User: How does an antibody grip a site crowded with charged side chains, with only a small hydrophobic patch to hold? The target is a DUF4286 family protein from a Calditrichota bacterium.

Target sequence: MIIYEVNLDIDRSIETEYASFMAHHIDEMLQFDGFESAEWFEREGEGNEKIACWTVHYHLRSMAELEHYFEHHAARMRSDGKNKFGDRFTANRRILRPINSGNKIDG

Starting antibody Fv: VH: QVQLQQSGPELEKPGASVKISCKASGYTSTNDDINWVKQSHGKSLEWIGLIFLPFGFRSYNQKFRGKATLTVDKSSSTAYMDLLSLTSEDSAVYFCARESWNKLSFDYWGSGTPVTVSS VL: DIELTQSPAIMSASPGEKVTMTCSASSSVNSIHWYQQKSGTSPKRWIYDTSKLASGVPGRFSGSGSGNSYSLTISSVEAEDDATYYCQQSRQLPRTFGSGTKVEIK

Here is the predicted structure of the unmutated complex.
């Protein structure tokens, strides 16, 4: 299991429209093989009156499915988002691998 | 300032292999793809493939599968292309070019690496 | 694969003339990028996102289009515009280029 992290900086002038787009975009992403769930966050303490800062974590089964997404779908998905919103948002990406999970002991 | 430094000209025999380098400098490579492009005799540009520097993910034009192999050394921000089993049809200038996430275009190009395969 | 067809392959122009070249895609794309290449040099990004001029590109250049039909126009050509211009799509992989339009200035 890995996390594909997408960090977005969005011009607040398009924030409401981008939120509607992002909801549908996440739904489409979850239809790709190996994409199992998504979490959508606002980054606390970042951004300002002009910029909204969001992060999406996509939970994937394995690295192989993420590589397949990059090869077959990512270019289209990026192109379609840029076509709608132009340069009024930016994105960067990371891959997170679990090292260890802390769990509250419950029995 | 962004620079893509490519290795120098290559002269090889048919059947040999060659490894071309493309070192990226002058920016943080957080979202970049390094694309490779073949140009024969100053004519059409053919996309060979890309490697995504942060993750090492690769995609190849089907025409170049088995001909080209793309790799990256993340510590030096250097992308490599191996051309295998060279023939005279592989004689060309090979470019690397940067594509960042929010540009979707090749904003910086290397100077090109001429490869000549003697017949 | 998305095939890009550029027209014309070669054109001649005198200084001050307006020229237009086209790039036609085999299926709809969201935008087209244009590269200028002079003999013996690397391509340079010239127009991106259909109509945005790259840094340092003269204002006499413009780009337009949508769907599968795009163009590059030089409103009043100058001697320095003698080059080959390539279009490129970034809608999907593989990335594809047109075969180029060579502009020769008399």
């Amino acid at each position: 299991m890995i996390i594909y992290e997408v960090n977005l900086d969005i011009d607040r002038s398009i924030e409401t429209e981008y939120a509607s787009f992002m909801a549908h975009h996440i739904d489409e992403m979850l239809q790709f093989d190996g994409f199992e769930s998504a979490e959508w966050f606002e980054r606390e303490g970042e951004g300002n009156e002009k910029i909204a800062c969001w992060t999406v974590h996509y939970h994937l089964r394995s690295m192989a499915e993420l590589e397949h997404y990059f090869e077959h779908h990512a270019a289209r998905m990026r192109s379609d988002g840029k076509n709608k919103f132009g340069d009024r948002f930016t994105a960067n990406r990371r891959i997170l691998r679990p090292i260890n999970s802390g769990n509250k002991i419950d029995g | 300032q962004v620079q893509l430094q490519q290795s120098g000209p290559e002269l090889e025999k048919p059947g040999a292999s060659v490894k071309i380098s493309c070192k990226a400098s002058g920016y943080t490579s957080t979202n970049d793809d390094i694309n490779w492009v073949k140009q024969s005799h100053g004519k059409s540009l053919e996309w060979i493939g890309l490697i995504f520097l942060p993750f090492g993910f690769r995609s190849y034009n089907q025409k170049f599968r088995g001909k080209a192999t793309l790799t990256v050394d993340k510590s030096s921000s250097t992308a490599y292309m191996d051309l295998l089993s060279l023939t005279s049809e592989d004689s060309a200038v090979y470019f690397c070019a940067r594509e960042s996430w929010n540009k979707l275009s090749f904003d910086y190009w290397g100077s090109g690496t001429p490869v000549t395969v003697s017949s | 694969d998305i095939e890009l067809t550029q027209s014309p392959a070669i054109m001649s122009a005198s200084p001050g003339e307006k020229v237009t070249m086209t790039c036609s895609a085999s299926s709809s794309v969201n935008s087209i990028h244009w590269y200028q290449q002079k003999s013996g040099t690397s391509p340079k990004r010239w127009i991106y996102d259909t109509s945005k001029l790259a840094s340092g590109v003269p204002g006499r250049f413009s780009g337009s289009g949508s769907g599968n039909s795009y163009s590059l126009t030089i409103s009043s050509v100058e001697a320095e515009d003698d080059a080959t211009y390539y279009c490129q799509q970034s809608r999907q992989l593989p990335r594809t280029f047109g075969s180029g339009t060579k502009v020769e200035i008399k």

Advisor: It must cover that patch while compensating the polar groups it strips of water. Every structure and outcome here is a computational prediction, with no measurement behind it. Numbering runs sequentially along each chain; antibody residues are marked heavy or light, and unmarked ones are the target's.

Initially, heavy Phe52, Phe55 and Phe57 gather around the target's Phe70, heavy Trp101 lies against Arg78 and Arg93, and light Asn30 hydrogen-bonds to Ser79, Asp80 and Asn83. Each round builds on the baseline, the best design so far.

User: What does light serine 90 to methionine do?

Advisor: Predicted stability is essentially unchanged, so the baseline stays. Either side chain only grazes Ala75 and Ser79. Salt bridges appear elsewhere, from heavy Asp33 to Arg93 and heavy Glu99 to Arg78, without evident benefit.

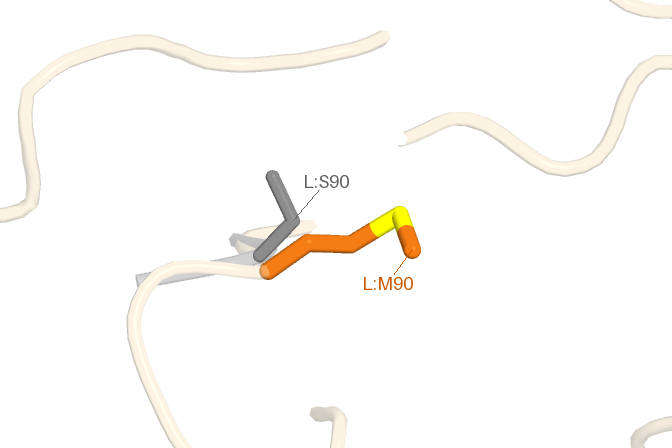
Light serine 90 to methionine, old side chain gray and new orange, with no target residue (otherwise blue) near enough to draw. Throughout, dashed lines are the polar contacts of just the one model drawn; only those that persist from model to model count as bonds in the text.

User: And light arginine 95 to tryptophan?

Advisor: It is predicted to destabilize the complex greatly. Tryptophan removes a positive charge near Arg78 and meets Ala75, but heavy Phe55 loses Phe70 and Arg93. The bulky ring may disturb the heavy chain's fit.

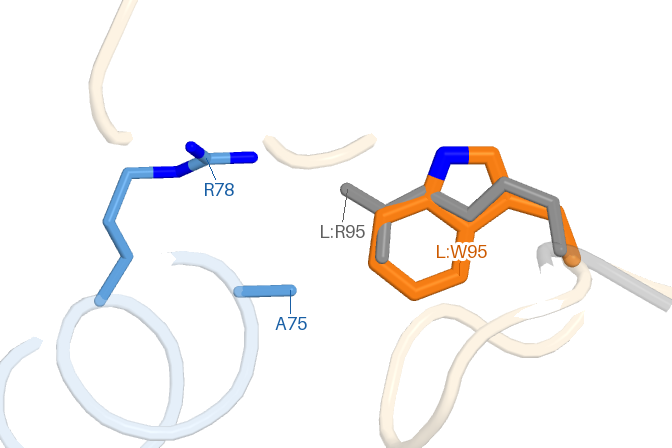
Light arginine 95 to tryptophan, with Ala75 and Arg78.

User: What about heavy phenylalanine 52 to serine, serine 59 to proline and asparagine 102 to histidine, with light serine 90 to asparagine?

Advisor: That is a poorer predicted binder. Heavy Ser52 gives up Phe70 and scarcely reaches Arg93, while heavy His102 trades a hydrogen bond with Lys82 for one to the Phe89 backbone. The other two positions keep their contacts. Lost hydrophobic cover is a plausible cause, though no mutation is isolated.

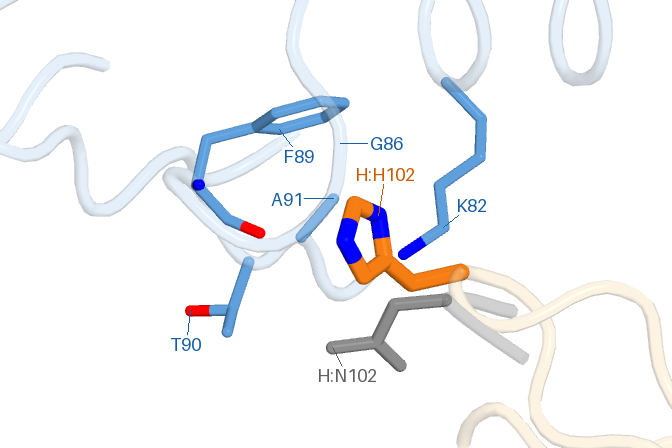
Heavy asparagine 102 to histidine, with Lys82, Phe89 and Thr90.

User: Light leucine 93 to phenylalanine?

Advisor: This mutation is predicted to destabilize the complex. The ring rests on Ala75 as leucine does. Elsewhere, heavy Asn31 loses a hydrogen bond to Arg93 and heavy Arg58 pairs with Glu67, so the contacts offer no clear explanation.

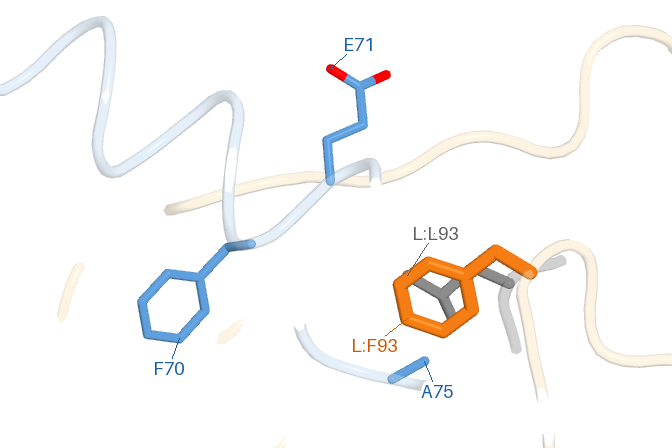
Light leucine 93 to phenylalanine, with Phe70, Glu71 and Ala75.

User: Suppose the heavy chain takes phenylalanine 55 to alanine, phenylalanine 57 to tyrosine, tryptophan 101 to glutamate and asparagine 102 to glutamate.

Advisor: The result is a poorer predicted binder, docked differently. The glutamates pair with Arg78 and Arg94, but heavy positions 55 and 57 leave Phe70 and Ile95, the tyrosine landing by Lys82 and Asp87. The new charge pairs apparently cannot replace the aromatic packing.

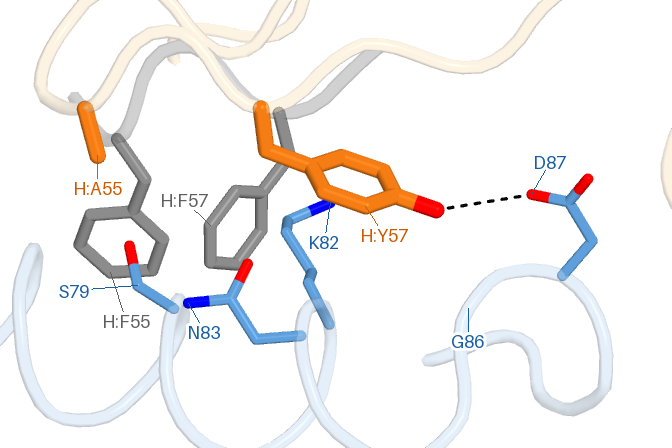
Heavy phenylalanine 57 to tyrosine and phenylalanine 55 to alanine near Ser79, Lys82 and Asp87, with the old binder overlaid on the new pose.

User: And heavy phenylalanine 52, serine 59 and asparagine 102 each to tyrosine, plus light arginine 95 to leucine?

Advisor: Together they are predicted to destabilize the complex severely, leaving the starting design as the baseline. The original residues touch Phe70, Glu71 and Thr90, among others, but the variant cannot be placed reliably, so the cause is unclear.

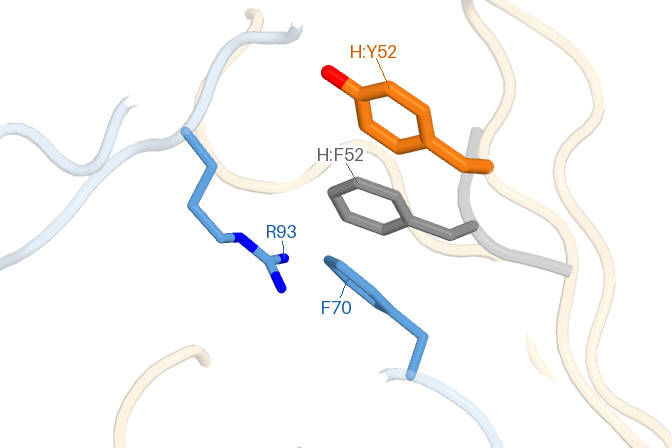
Heavy phenylalanine 52 to tyrosine, overlaid on the baseline pose beside Phe70 and Arg93.

User: How does heavy phenylalanine 52 to methionine fare?

Advisor: It gives a better predicted binder and becomes the baseline. Methionine keeps Phe70 but releases Arg93, and heavy Phe57 shifts from Met63, Leu66 and Ile95 toward Glu71. The first round's salt bridges reappear, but since they bring no gain there, a flexible hydrophobic fit against Phe70 seems the likelier reason.

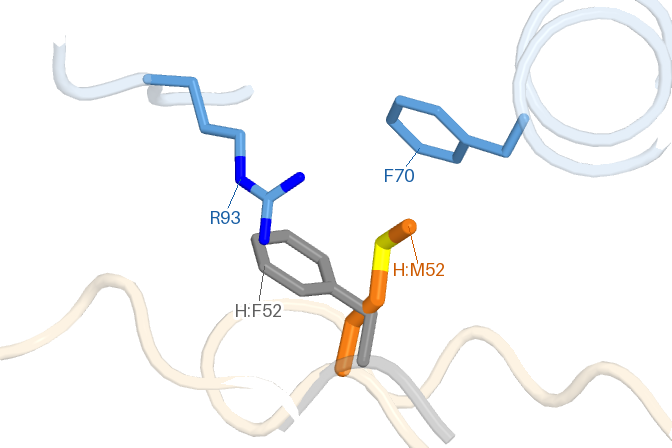
Heavy phenylalanine 52 to methionine, with Phe70 and Arg93.

User: Heavy leucine 104 to methionine?

Advisor: Predicted binding holds level, and leucine stays. Methionine still touches Arg78 and Ser79 and exchanges Lys82 for Ala75, apparently an even trade.

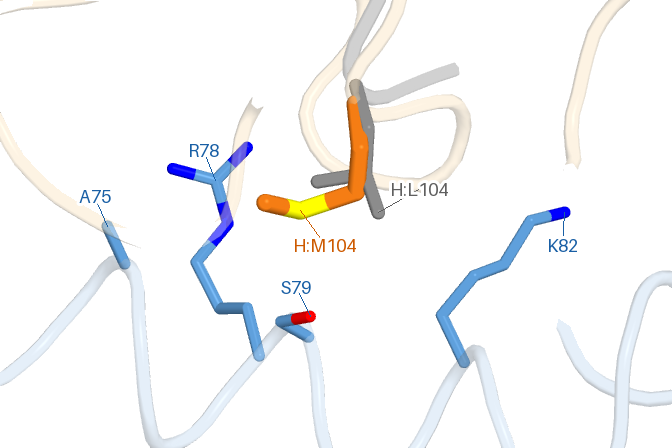
Heavy leucine 104 to methionine, with Ala75, Arg78, Ser79 and Lys82.

User: What happens with light arginine 91 to tyrosine?

Advisor: It is predicted to stabilize the complex and is carried forward. Tyrosine keeps the packing and backbone hydrogen bond with Arg76 while forfeiting a salt bridge to Asp80. Relieving repulsion between the two arginines probably outweighs that loss.

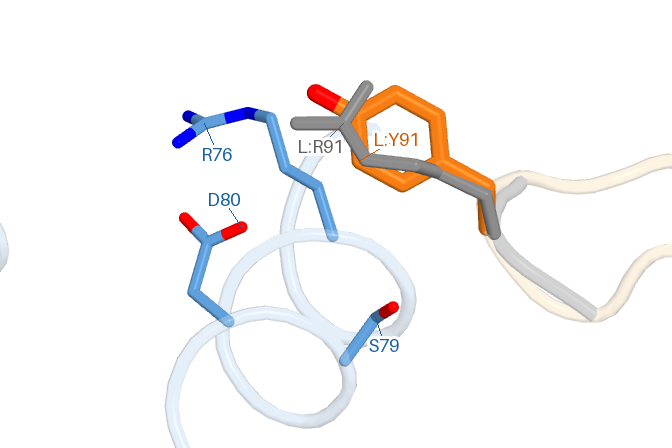
Light arginine 91 to tyrosine, with Arg76, Ser79 and Asp80.

User: What of heavy aspartate 33 to serine and leucine 104 to arginine, with light asparagine 30 to glutamate and glutamine 92 to lysine?

Advisor: This is a far poorer predicted binder, with no trustworthy placement. It removes the carboxylate that pairs with Arg78 and Arg93. In the baseline pose, it would also put positive charge near Arg78 and Lys82 and negative charge near Asp80. Any of these could contribute.

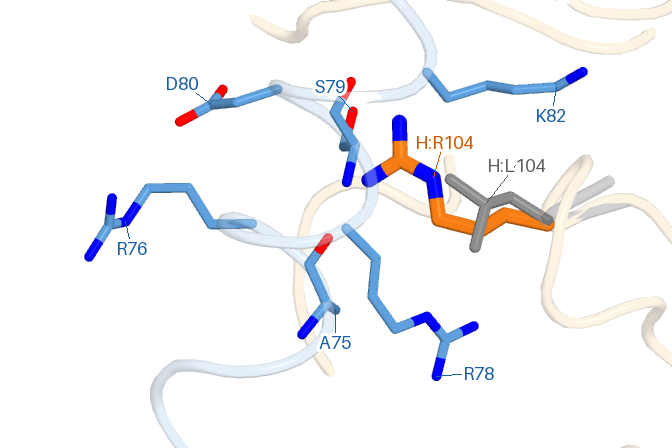
Heavy leucine 104 to arginine, overlaid on the baseline pose near Arg78, Ser79 and Lys82.

User: And heavy proline 54 to glutamine, tryptophan 101 to phenylalanine and leucine 104 to methionine, with light serine 31 to tyrosine?

Advisor: The set is predicted to stabilize the complex, and all four enter the baseline. Light Tyr31 reaches Ser79, Lys82 and Asn83, where serine has no lasting contact. Heavy Phe101 keeps tryptophan's partners, adding Asn92 and a backbone hydrogen bond to Arg78. Heavy Gln54 only brushes Arg93 and heavy Met104 is neutral alone, so the aromatics are likely, though unproven, contributors.

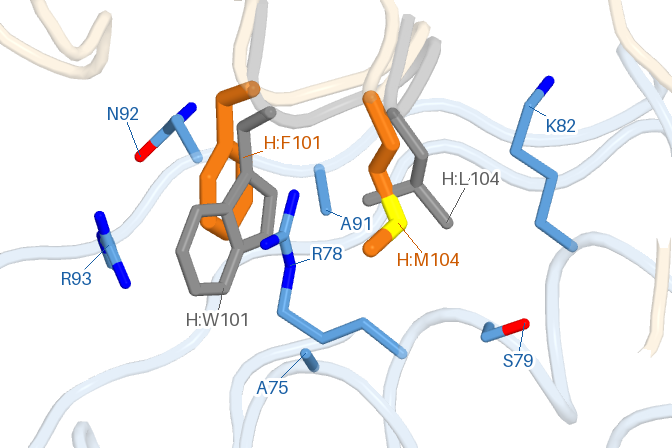
Heavy tryptophan 101 to phenylalanine and leucine 104 to methionine, with Ala75, Arg78, Asn92 and Arg93.

User: Light aspartate 49 to glutamine?

Advisor: Modelled stability hardly moves, so aspartate remains. The salt bridge to Lys82 disappears along with the repulsion from Asp87, and the two may cancel.

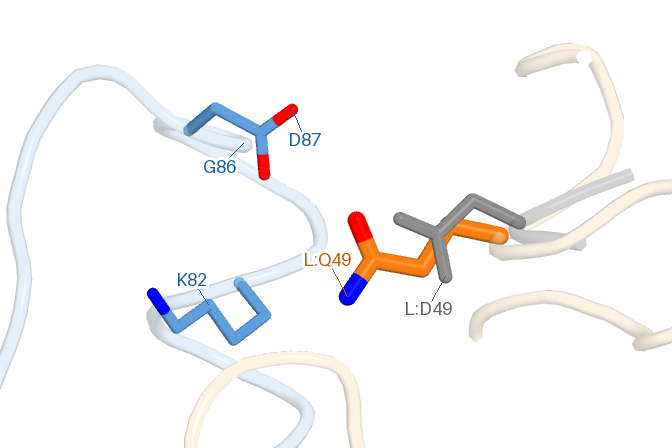
Light aspartate 49 to glutamine, with Lys82, Gly86 and Asp87.

User: What about heavy methionine 104 to alanine?

Advisor: It is neither a better nor a poorer predicted binder, and methionine stays. Alanine loses the packing against Ala75, Arg78 and Ser79, suggesting that those contacts add little.

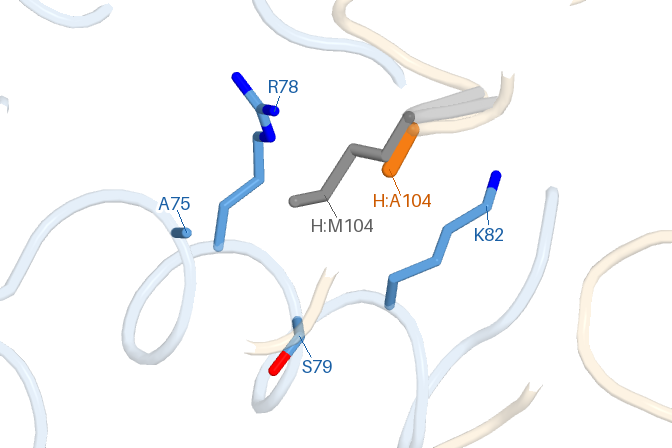
Heavy methionine 104 to alanine, with Ala75, Arg78 and Ser79.

User: How about heavy phenylalanine 55 to leucine and serine 59 to asparagine, with light tyrosine 91 to arginine and leucine 93 to glutamine?

Advisor: The combination is predicted to destabilize the complex and is dropped. Heavy Leu55 holds Ile95 but loses Phe70, Arg93 and Arg94. Heavy Asn59 lacks serine's hydrogen bond to Glu71, light position 93 shifts from Glu71 to Ala75, and light Arg91 reverses an earlier gain. The blame may be shared.

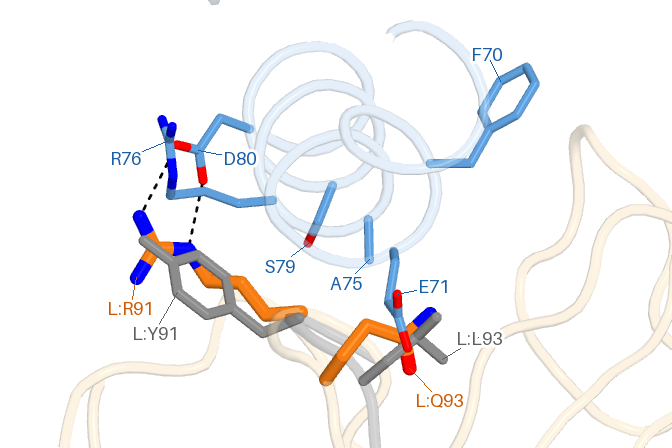
Light tyrosine 91 to arginine and leucine 93 to glutamine, with Glu71, Ala75, Arg76 and Asp80.

User: Heavy lysine 103 to glutamate?

Advisor: Predicted binding is much the same, so the baseline stands. Lysine's salt bridge to Asp87 goes, and glutamate merely skims Lys82. That bridge seems dispensable, perhaps because water competes for both charges.

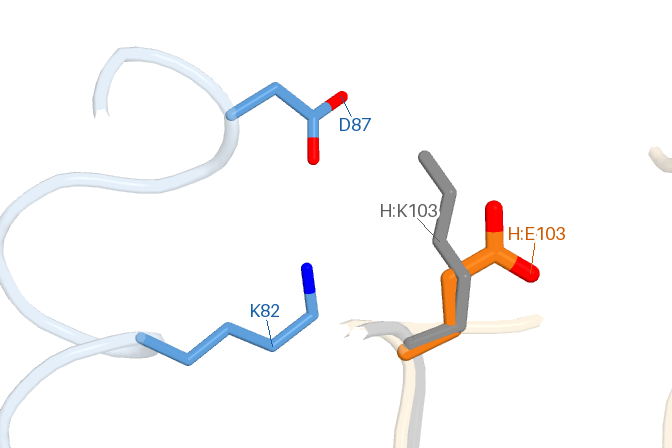
Heavy lysine 103 to glutamate, with Lys82 and Asp87.

User: Which design comes out best overall?

Advisor: The one carrying heavy Met52, Gln54, Phe101 and Met104 with light Tyr31 and Tyr91. It is a far better predicted binder than the start, with a confidently modelled interface.

Final sequence: VH: QVQLQQSGPELEKPGASVKISCKASGYTSTNDDINWVKQSHGKSLEWIGLIMLQFGFRSYNQKFRGKATLTVDKSSSTAYMDLLSLTSEDSAVYFCARESFNKMSFDYWGSGTPVTVSS VL: DIELTQSPAIMSASPGEKVTMTCSASSSVNYIHWYQQKSGTSPKRWIYDTSKLASGVPGRFSGSGSGNSYSLTISSVEAEDDATYYCQQSYQLPRTFGSGTKVEIK

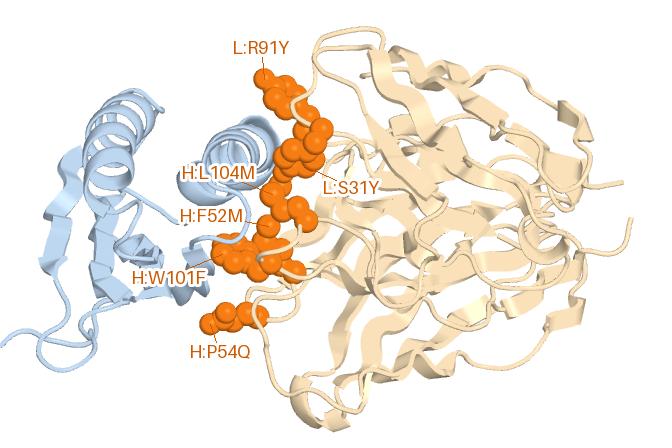
The final complex, target pale blue and binder pale orange, with mutated side chains as orange spheres.

User: So what does this target want from a binder?

Advisor: The predictions favor hydrophobic cover over Phe70 and Ile95, from a flexible methionine at heavy 52 and aromatic rings at heavy 55 and 57. They also favor uncharged aromatics against the basic residues: light Tyr91 on Arg76 and, with less certain individual credit, heavy Phe101 on Arg78 and Arg93 and light Tyr31 on Lys82. Heavy Asp33 and light Asn30 supply polar contacts that appear worth keeping, whereas heavy 103 and 104 and light 49 and 90 each tolerate a substitution.

They disfavor large rings at light 93 and 95, arginine facing Arg76, and combinations that shrink the side chains covering Phe70 or bring like charges together. An extra salt bridge alone is a poor guide to predicted binding here.